# A three-helix minibinder against an Anopheles AGAP006080-PA-like protein

A phenylalanine in a loop near the C-terminus marked the site studied on this target, an AGAP006080-PA-like protein from Anopheles. Around it lay helices bearing methionines, leucines and charged side chains. The binder was a 93-residue chain with three helices.

Target sequence: MVLKQAFVLTFAIVCCSLQLASADEDCKNLLDRADEIDNCCQLESIIPMNEADNCSSTAEEASNPREKMTCVLQCELQSLGLMNGKQLVPEKVLEYANRFDGDWKAKAVEIANGCNERLANAKDNIDAKVQDKDCSPIGAFLMGCIMRRTFDVCPADKWQNTDFCNKIKSGECFKHRGRHA

Starting binder sequence: MSDDSSEVKKDNIFMLLFLFLRFKKLAKKAEKTDDDEELLFLIQDMLDTIAFIKEAAKFYVGINPDFFDDLNYFASELEDYLYDKRREVRRRL

Modelled complex:
């Protein structure tokens, strides 16, 4: 009983912490609002992360949590064919985009091509930082690129037209700001 | 050029948002499972995801310090809860 209440309280503890913080705008506690962010654009994701292998145990020997998570993501993307070793497989990104039909397919292909180009341009900088490391963060950058561009092209009939979703899409919560009070 | 810098900032933002989504998906799975061995893996994945979120959030210290402070405080509260939960589950195994 106490253990079940404690686990369920993950969300309740989060809500109480929000009440203690300065909760003046839609941009507070975005981690807690991840489901709302996910619902902003109701298009099927280009990359089917649900179908990736469970890689939680792959990097137990990692030297720090950031490197461990980098290796877990790399392993998951490898299981989807999106990475070979530390390198992206641009053809596979495009293959996933081509799974769709109609207008979404055309946009998904454009997103895949744009992200492949952006990451190709960033490759030398990423490789320089990775040469002595076990895993590459390039897959995390791919996922960010795809999500951003999906929001950018999301059709009006799939877009939740709320102040919150519009602030996320525009990047309003992440702009340069001085401290407030 | 300023367009390239703006595009990099947007990509970094959405990498962070992707990690938020990953965390919530793991949390939902953790609430549904009756298997304590699976629960341990999920808790560890959540802790690893939070650690990466905290590293990525450091980008915002000089850009939007109020956002960084909010996210870092929240993530640290979640870490403390998850460490305690992991300890409880380990005792049951």
């Amino acid at each position: 009983m106490v253990l079940k209440q404690a686990f369920v309280l993950t969300f309740a503890i989060v809500c109480c912490s929000l009440q203690l913080a300065s909760a003046d705008e839609d941009c507070k506690n975005l981690l807690d609002r991840a489901d709302e962010i996910d619902n902003c654009c109701q298009l099927e994701s280009i990359i089917p992360m649900n179908e990736a292998d469970n890689c939680s145990s792959t990097a137990e020997e990692a030297s720090n949590p950031r490197e461990k998570m980098t290796c877990v993501l790399q392993c998951e993307l490898q299981s989807l064919g999106l990475m070979n070793g530390k390198q992206l497989v641009p053809e596979k990104v495009l293959e996933y985009a081509n799974r769709f039909d109609g207008d979404w397919k055309a946009k998904a292909v454009e997103i895949a091509n744009g992200c492949n180009e952006r990451l190709a341009n960033a490759k030398d900088n990423i490789d320089a930082k990775v040469q002595d490391k076990d895993c590459s963060p390039i897959g995390a950058f791919l996922m960010g690129c795809i999500m951003r561009r999906t929001f950018d092209v999301c059709p009006a009939d799939k877009w939740q037209n709320t102040d919150f979703c519009n602030k996320i899409k525009s990047g309003e919560c992440f702009k340069h700001r001085g401290r407030h009070a | 050029m300023s367009d390239d810098s703006s595009e990099v900032k947007k990509d970094n933002i959405f990498m962070l948002l992707f990690l938020f989504l990953r965390f919530k998906k793991l949390a939902k799975k953790a609430e549904k499972t009756d298997d304590d061995e699976e629960l341990l893996f999920l808790i560890q994945d959540m802790l690893d995801t939070i650690a990466f979120i905290k590293e990525a959030a450091k980008f915002y210290v000089g850009i939007n310090p109020d956002f960084f402070d909010d996210l870092n405080y929240f993530a640290s509260e979640l870490e403390d809860y998850l460490y305690d939960k992991r300890r409880e589950v380990r005792r049951r195994l």

Nothing here was measured; every structure and outcome was computed. Each variant was made from the working design, the best so far, and compared with it. All mutations were in the binder.

## Polar edges of helices 1 and 2

Asp48Gln changed a helix 2 residue that lay against target Lys68 and Met69 and formed a salt bridge with the lysine. Applied to this binder, it was predicted to be neutral for binding. The glutamine touched target Ala59 instead, so the salt bridge appeared dispensable. The starting binder remained the working design.

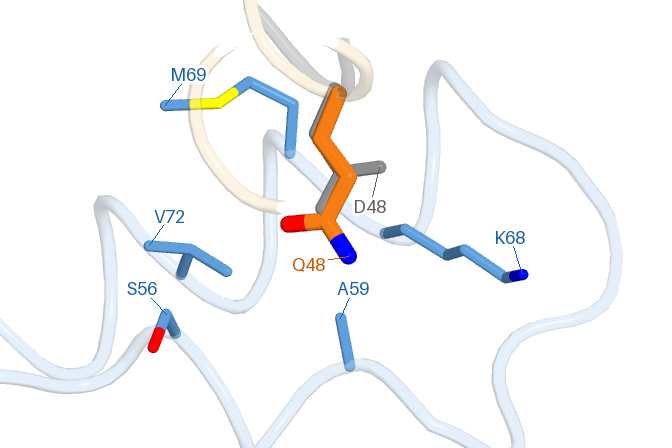
Asp48Gln near target Ala59, Lys68 and Met69, with the old side chain gray, the new one orange and target residues blue. Only one of the repeated predictions is pictured each time, with dashes for its possible hydrogen bonds; the text follows the consensus of the predictions, so the two can differ.

Lys25Leu replaced a helix 1 lysine that only grazed target Asn50. It seemed to leave predicted affinity where it was. The leucine made firmer contact with Asn50, while binder Lys24 lost its salt bridge to target Asp32 and binder Ile63 gained a backbone hydrogen bond to target His176. These changes may have balanced, and the mutation was not kept.

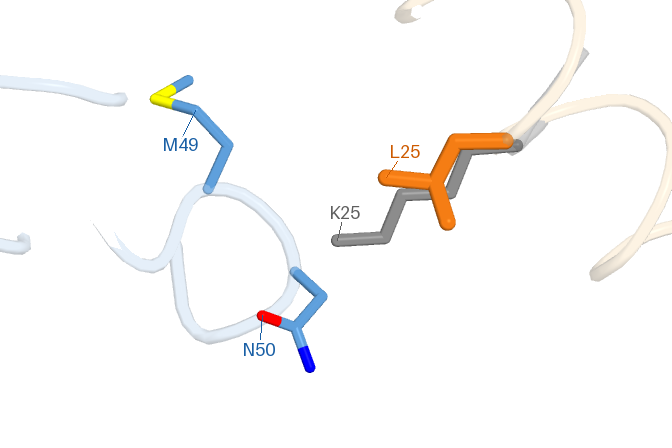
Lys25Leu beside target Met49 and Asn50.

Leu21Val shortened a helix 1 side chain that rested against target Ala34, Asp38 and Met147. As a result, predicted affinity was gained, and this variant became the working design. The valine retained only Asp38. Elsewhere, binder Lys24 met target Asp35 and binder Asp66 met target Arg179 and His180, although binder Glu7 and Asn64 each lost a polar interaction. A smaller side chain may have let the helix seat more comfortably.

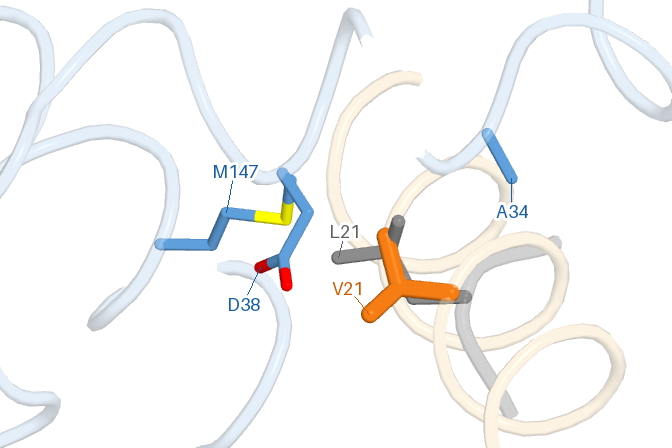
Leu21Val with target Ala34, Asp38 and Met147.

## Helix 2 and its surroundings

Leu40Thr + Tyr73Gln altered a helix 2 leucine that brushed target Thr58 and a helix 3 tyrosine with no persistent partner. Introduced together, they were a neutral change for modelled binding and were set aside. Neither new residue held a contact, suggesting that both positions were peripheral.

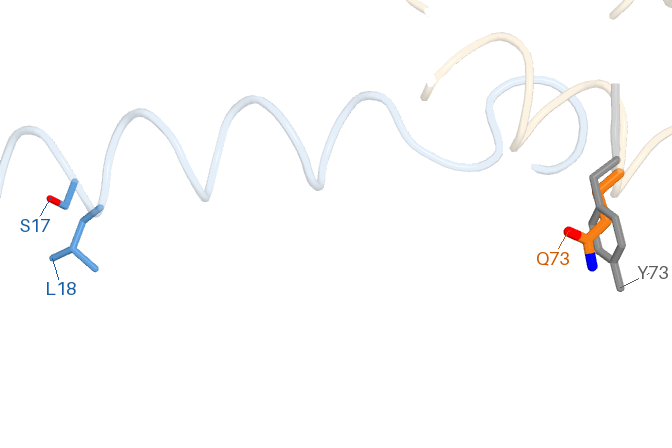
Tyr73Gln with target Ser17 and Leu18.

Leu40Asn + Phe52Asp changed the same leucine along with a helix 2 phenylalanine that lay against target Arg66, Met69, Leu73 and Ala140. The pair was predicted to be detrimental to binding and was dropped. Asn40 had no lasting contact, Asp52 retained only Met69, and the binder moved on the target, separating binder Leu17 from target Met147. Replacing an aromatic ring with a charge in a largely nonpolar patch was the likelier cause, though neither mutation was tested alone.

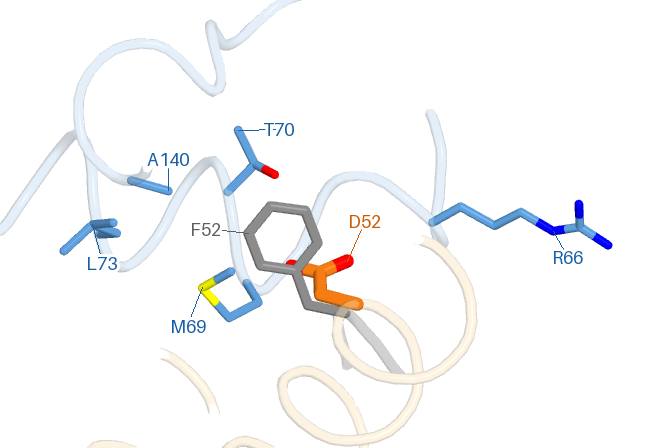
Phe52Asp among target Arg66, Met69, Leu73 and Ala140.

Phe41Asp put the same charge in place of another helix 2 phenylalanine, which leaned on target Ser56. Computed affinity appeared to stay where it was, and the mutation was not adopted. The aspartate only skimmed Ser56. Beside a polar loop, where water could probably still reach the charge, the ring seemed to contribute little.

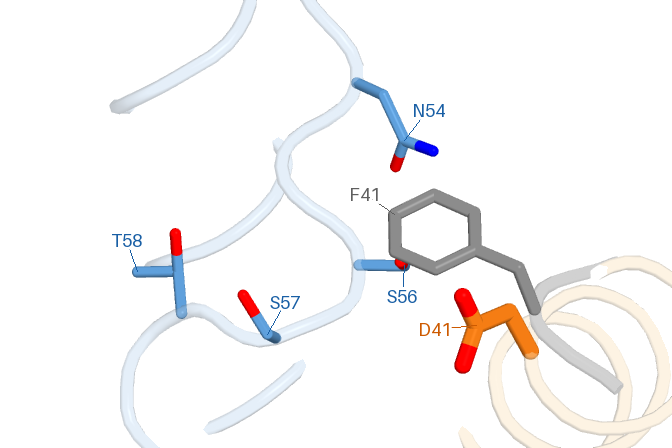
Phe41Asp near target Asn54, Ser56, Ser57 and Thr58.

## Around the target's C-terminal region

Lys10Gln removed a helix 1 positive charge lying against target Arg148. Predicted affinity was neither gained nor lost, so the working design stood. The glutamine kept the contact, and binder Asn64 recovered a hydrogen bond to the backbone of target Cys173. Any repulsion between lysine and arginine was apparently minor.

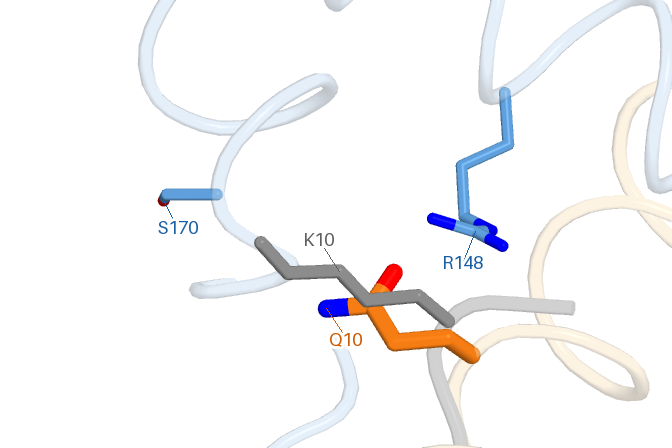
Lys10Gln with target Arg148 and Ser170.

Ile63Tyr + Arg90Asn changed the end of helix 2, where the isoleucine touched target His176 and hydrogen-bonded backbone to backbone with target Arg177, and a helix 3 arginine then without a regular partner. The combination was a neutral change for predicted binding and was not retained. Tyr63 preserved those interactions, reached target Lys175 and added a hydrogen bond to the His176 backbone, while Asn90 stayed unengaged. The extra contacts did not explain the flat result.

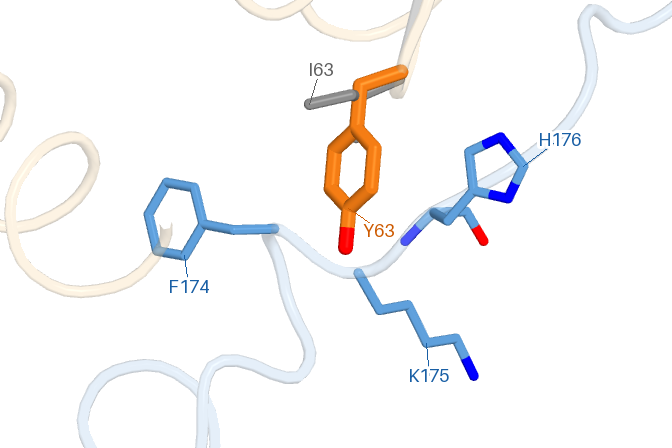
Ile63Tyr beside target Phe174, Lys175 and His176.

Glu77Met + Arg90Asn replaced two helix 3 residues that held no stable contact with the target. The pair was predicted to be neutral for binding and was left out. The new side chains found no partners either, so the added hydrophobic surface presumably had nothing to cover.

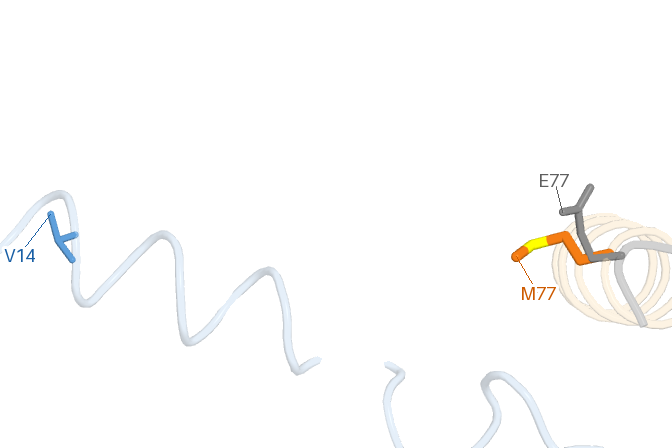
Glu77Met with target Val14.

Leu17Asp changed a helix 1 leucine nestled against target Met147 and Phe174. It appeared to leave predicted affinity far lower and was rejected. The aspartate sat against target Ile37 and Met147 and no longer reached Phe174. Burying a carboxylate among nonpolar side chains probably cost it its surrounding water without supplying a compensating partner.

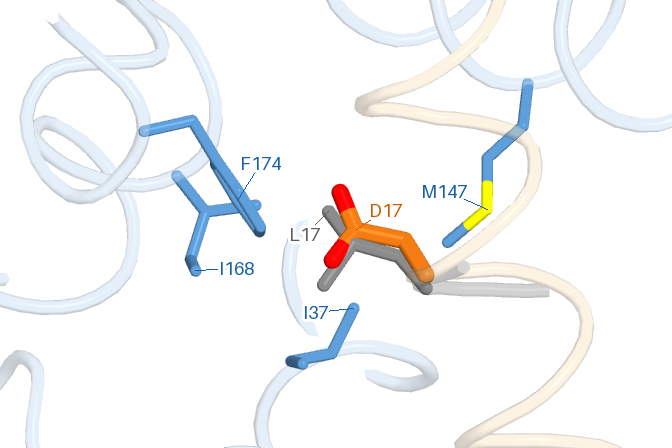
Leu17Asp among target Ile37, Met147, Ile168 and Phe174.

Asp69Glu + Tyr83Lys lengthened a helix 3 acid that formed a salt bridge with target Arg179 and replaced a tyrosine that made no sustained contact. Computed affinity neither rose nor fell, and the pair was not kept. Neither new residue engaged the target, and binder Asp66 lost contacts with target Arg179 and His180. This end of the target, probably flexible, seemed to offer little dependable grip.

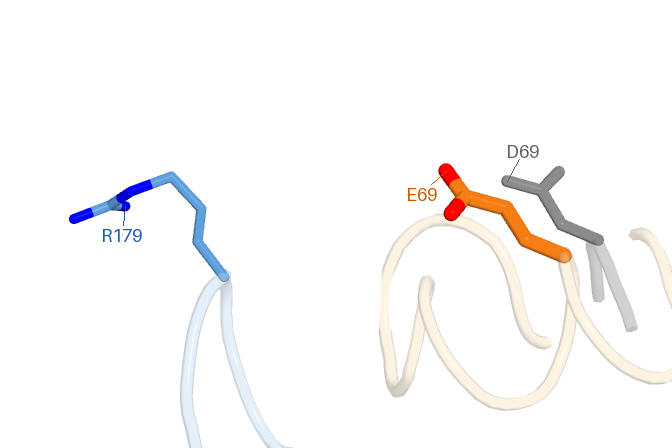
Asp69Glu with target Arg179.

## The flanks and the helix 1 face

Ala51Gln + Phe74Gln changed a helix 2 alanine touching target Pro65 and a helix 3 phenylalanine lying against target Leu31 and Asp32. Together they were an improvement for predicted binding, and both joined Val21 in the working design. Gln51 stayed on Pro65, while Gln74 touched target Asn29 and Leu31 and hydrogen-bonded to Asp32. Binder Asn64 also regained its bond to the target Cys173 backbone. An amide may have suited the polar rim better than a ring, but the gain could not be assigned to either mutation.

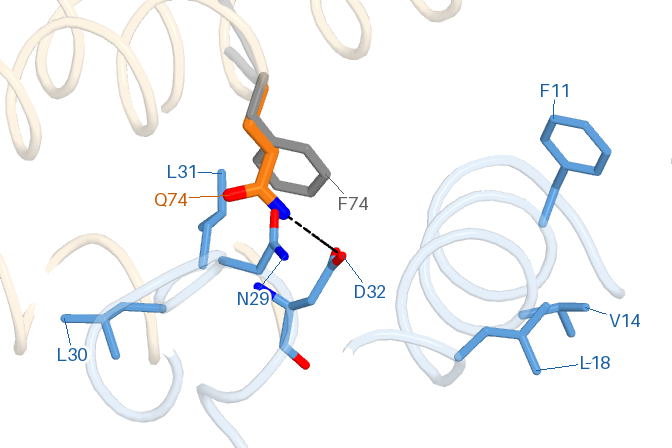
Phe74Gln near target Asn29, Leu30, Leu31 and Asp32.

Phe14Gly + Glu55Asn removed a helix 1 ring that covered target Gly144, Met147, Arg148 and Phe151, and changed a helix 2 glutamate resting on target Arg66. The pair was predicted to be neutral for binding and was not carried forward. Gly14 made only glancing contacts, and Asn55 stayed on Arg66. The binder repositioned, bringing its Asp11, Leu16 and Leu17 against target Cys145, Phe174 and Ile168, respectively, which may have offset the missing ring.

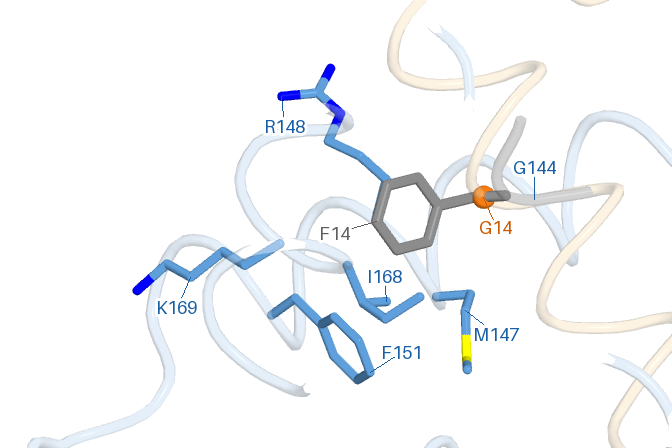
Phe14Gly with target Gly144, Met147, Arg148 and Phe151.

Phe20Ile + Phe23Tyr altered two helix 1 rings, both against target Leu31 and the first also against target Leu30. Modelled affinity seemed unchanged, and the working design stayed as it was. Ile20 kept both leucines and added target Ala34, while Tyr23 remained on Leu31. The patch apparently accepted different shapes as long as it had nonpolar cover.

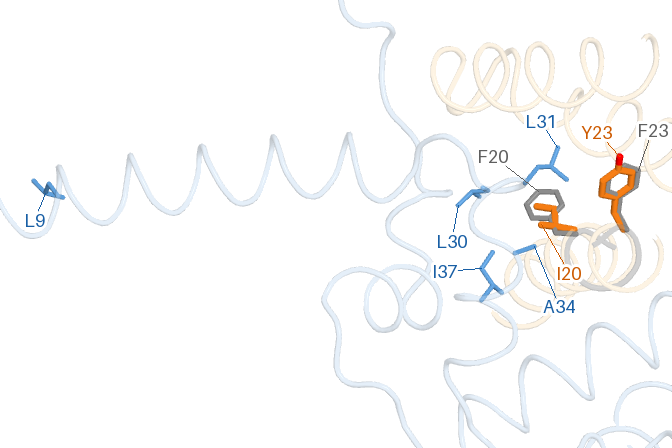
Phe20Ile + Phe23Tyr near target Leu30, Leu31 and Ala34.

Leu17Met revisited the leucine that now touched target Ile37, Met147 and Phe174. No predicted affinity was gained or lost, and leucine was retained. The methionine preserved these contacts and extended to target Ile168. Set beside the aspartate variant, this suggested that hydrophobic character mattered more here than exact shape.

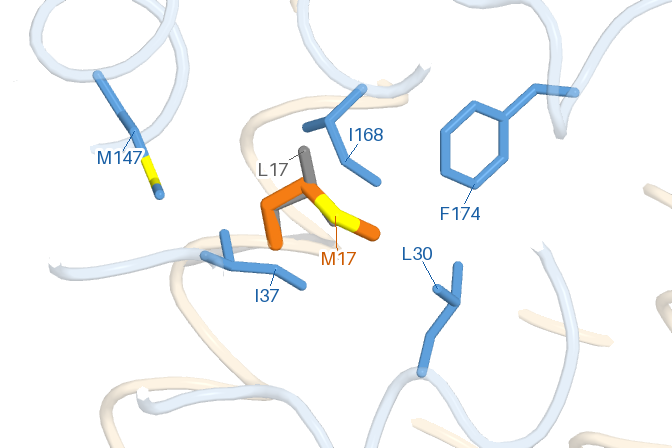
Leu17Met among target Ile37, Met147, Ile168 and Phe174.

Lys10Ala cut back the lysine whose positive charge lay close to that of target Arg148. It was a neutral change for computed binding and was not adopted. The alanine scarcely reached the arginine, and binder Glu7 came against target Arg118. As with glutamine, removing the charge brought no evident benefit, so the position seemed permissive.

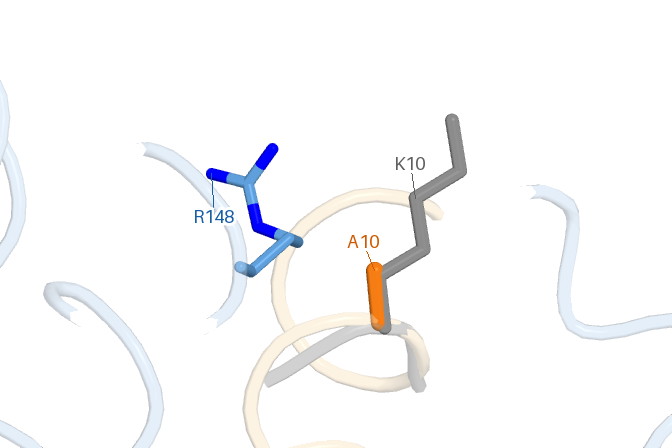
Lys10Ala beside target Arg148.

Gln74Asn shortened the glutamine that touched target Asn29 and Leu31 and hydrogen-bonded to target Asp32. It was predicted to be neutral for binding, and glutamine stayed. The asparagine gave up those interactions for a hydrogen bond to Asn29. Either amide could apparently find a partner, so the bond to Asp32 did not look essential.

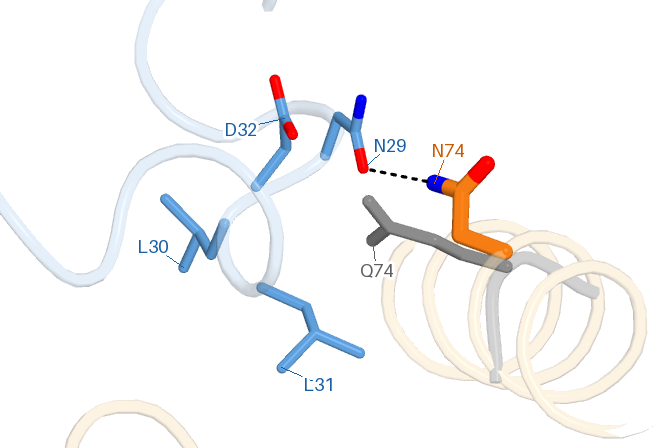
Gln74Asn near target Asn29, Leu31 and Asp32.

Phe18Pro replaced a ring in the middle of helix 1 that lay against target Leu73 and Met143. It appeared to leave predicted affinity lower and was discarded. The proline touched target Met143 and Met147 but not Leu73. Binder Arg22 lost its contact with target Met69, and binder Lys25 its salt bridge to target Asp38. Proline lacks the backbone hydrogen that a helix needs, so local distortion and lost bulk could both have contributed.

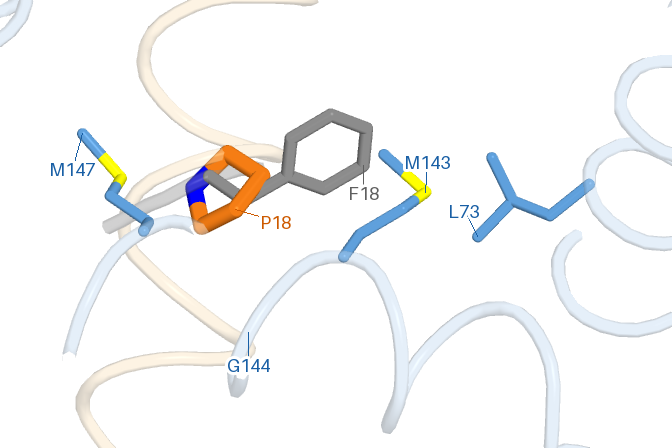
Phe18Pro with target Leu73, Met143, Gly144 and Met147.

## What the target asked of a binder

The best design overall carried Leu21Val + Ala51Gln + Phe74Gln. It was predicted to bind far better than the starting binder, with a confidently modelled interface.

Final binder sequence: MSDDSSEVKKDNIFMLLFLFVRFKKLAKKAEKTDDDEELLFLIQDMLDTIQFIKEAAKFYVGINPDFFDDLNYQASELEDYLYDKRREVRRRL

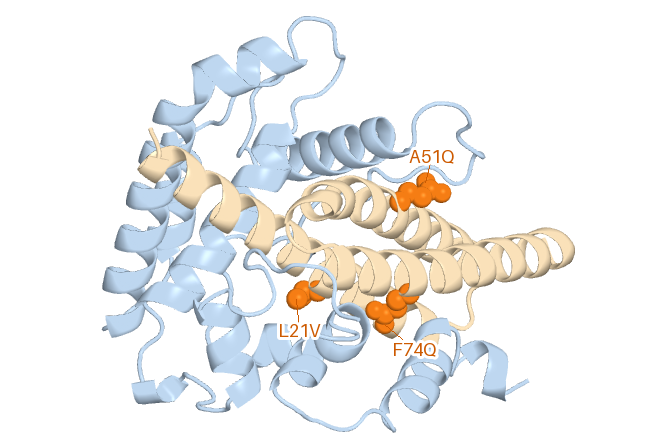
The final complex, with the target pale blue, the binder pale orange and the side chains that differ from the start as orange spheres.

The predictions favored a hydrophobic core on helix 1. Binder position 17 called for a nonpolar side chain, leucine or methionine, against target Ile37, Met147 and Phe174. Position 18 did better with phenylalanine against target Leu73 and Met143 than with proline, and position 21 did better with valine than leucine beside target Asp38. Positions 20 and 23 accepted other largely nonpolar residues over target Leu31. On helix 2, keeping Phe52 against target Arg66 and Met69 was favored, though the evidence came from a double mutation.

At the rim, the predictions favored glutamines at binder positions 51 and 74 as a pair, with asparagine serving about as well at 74. Position 10 and the salt bridges from Asp48 and Asp69 tolerated change, and extra contacts at the edge did not reliably help. The changes to avoid, on these predictions, were a buried charge at position 17, a proline in the middle of helix 1 and, probably, an acid in place of Phe52.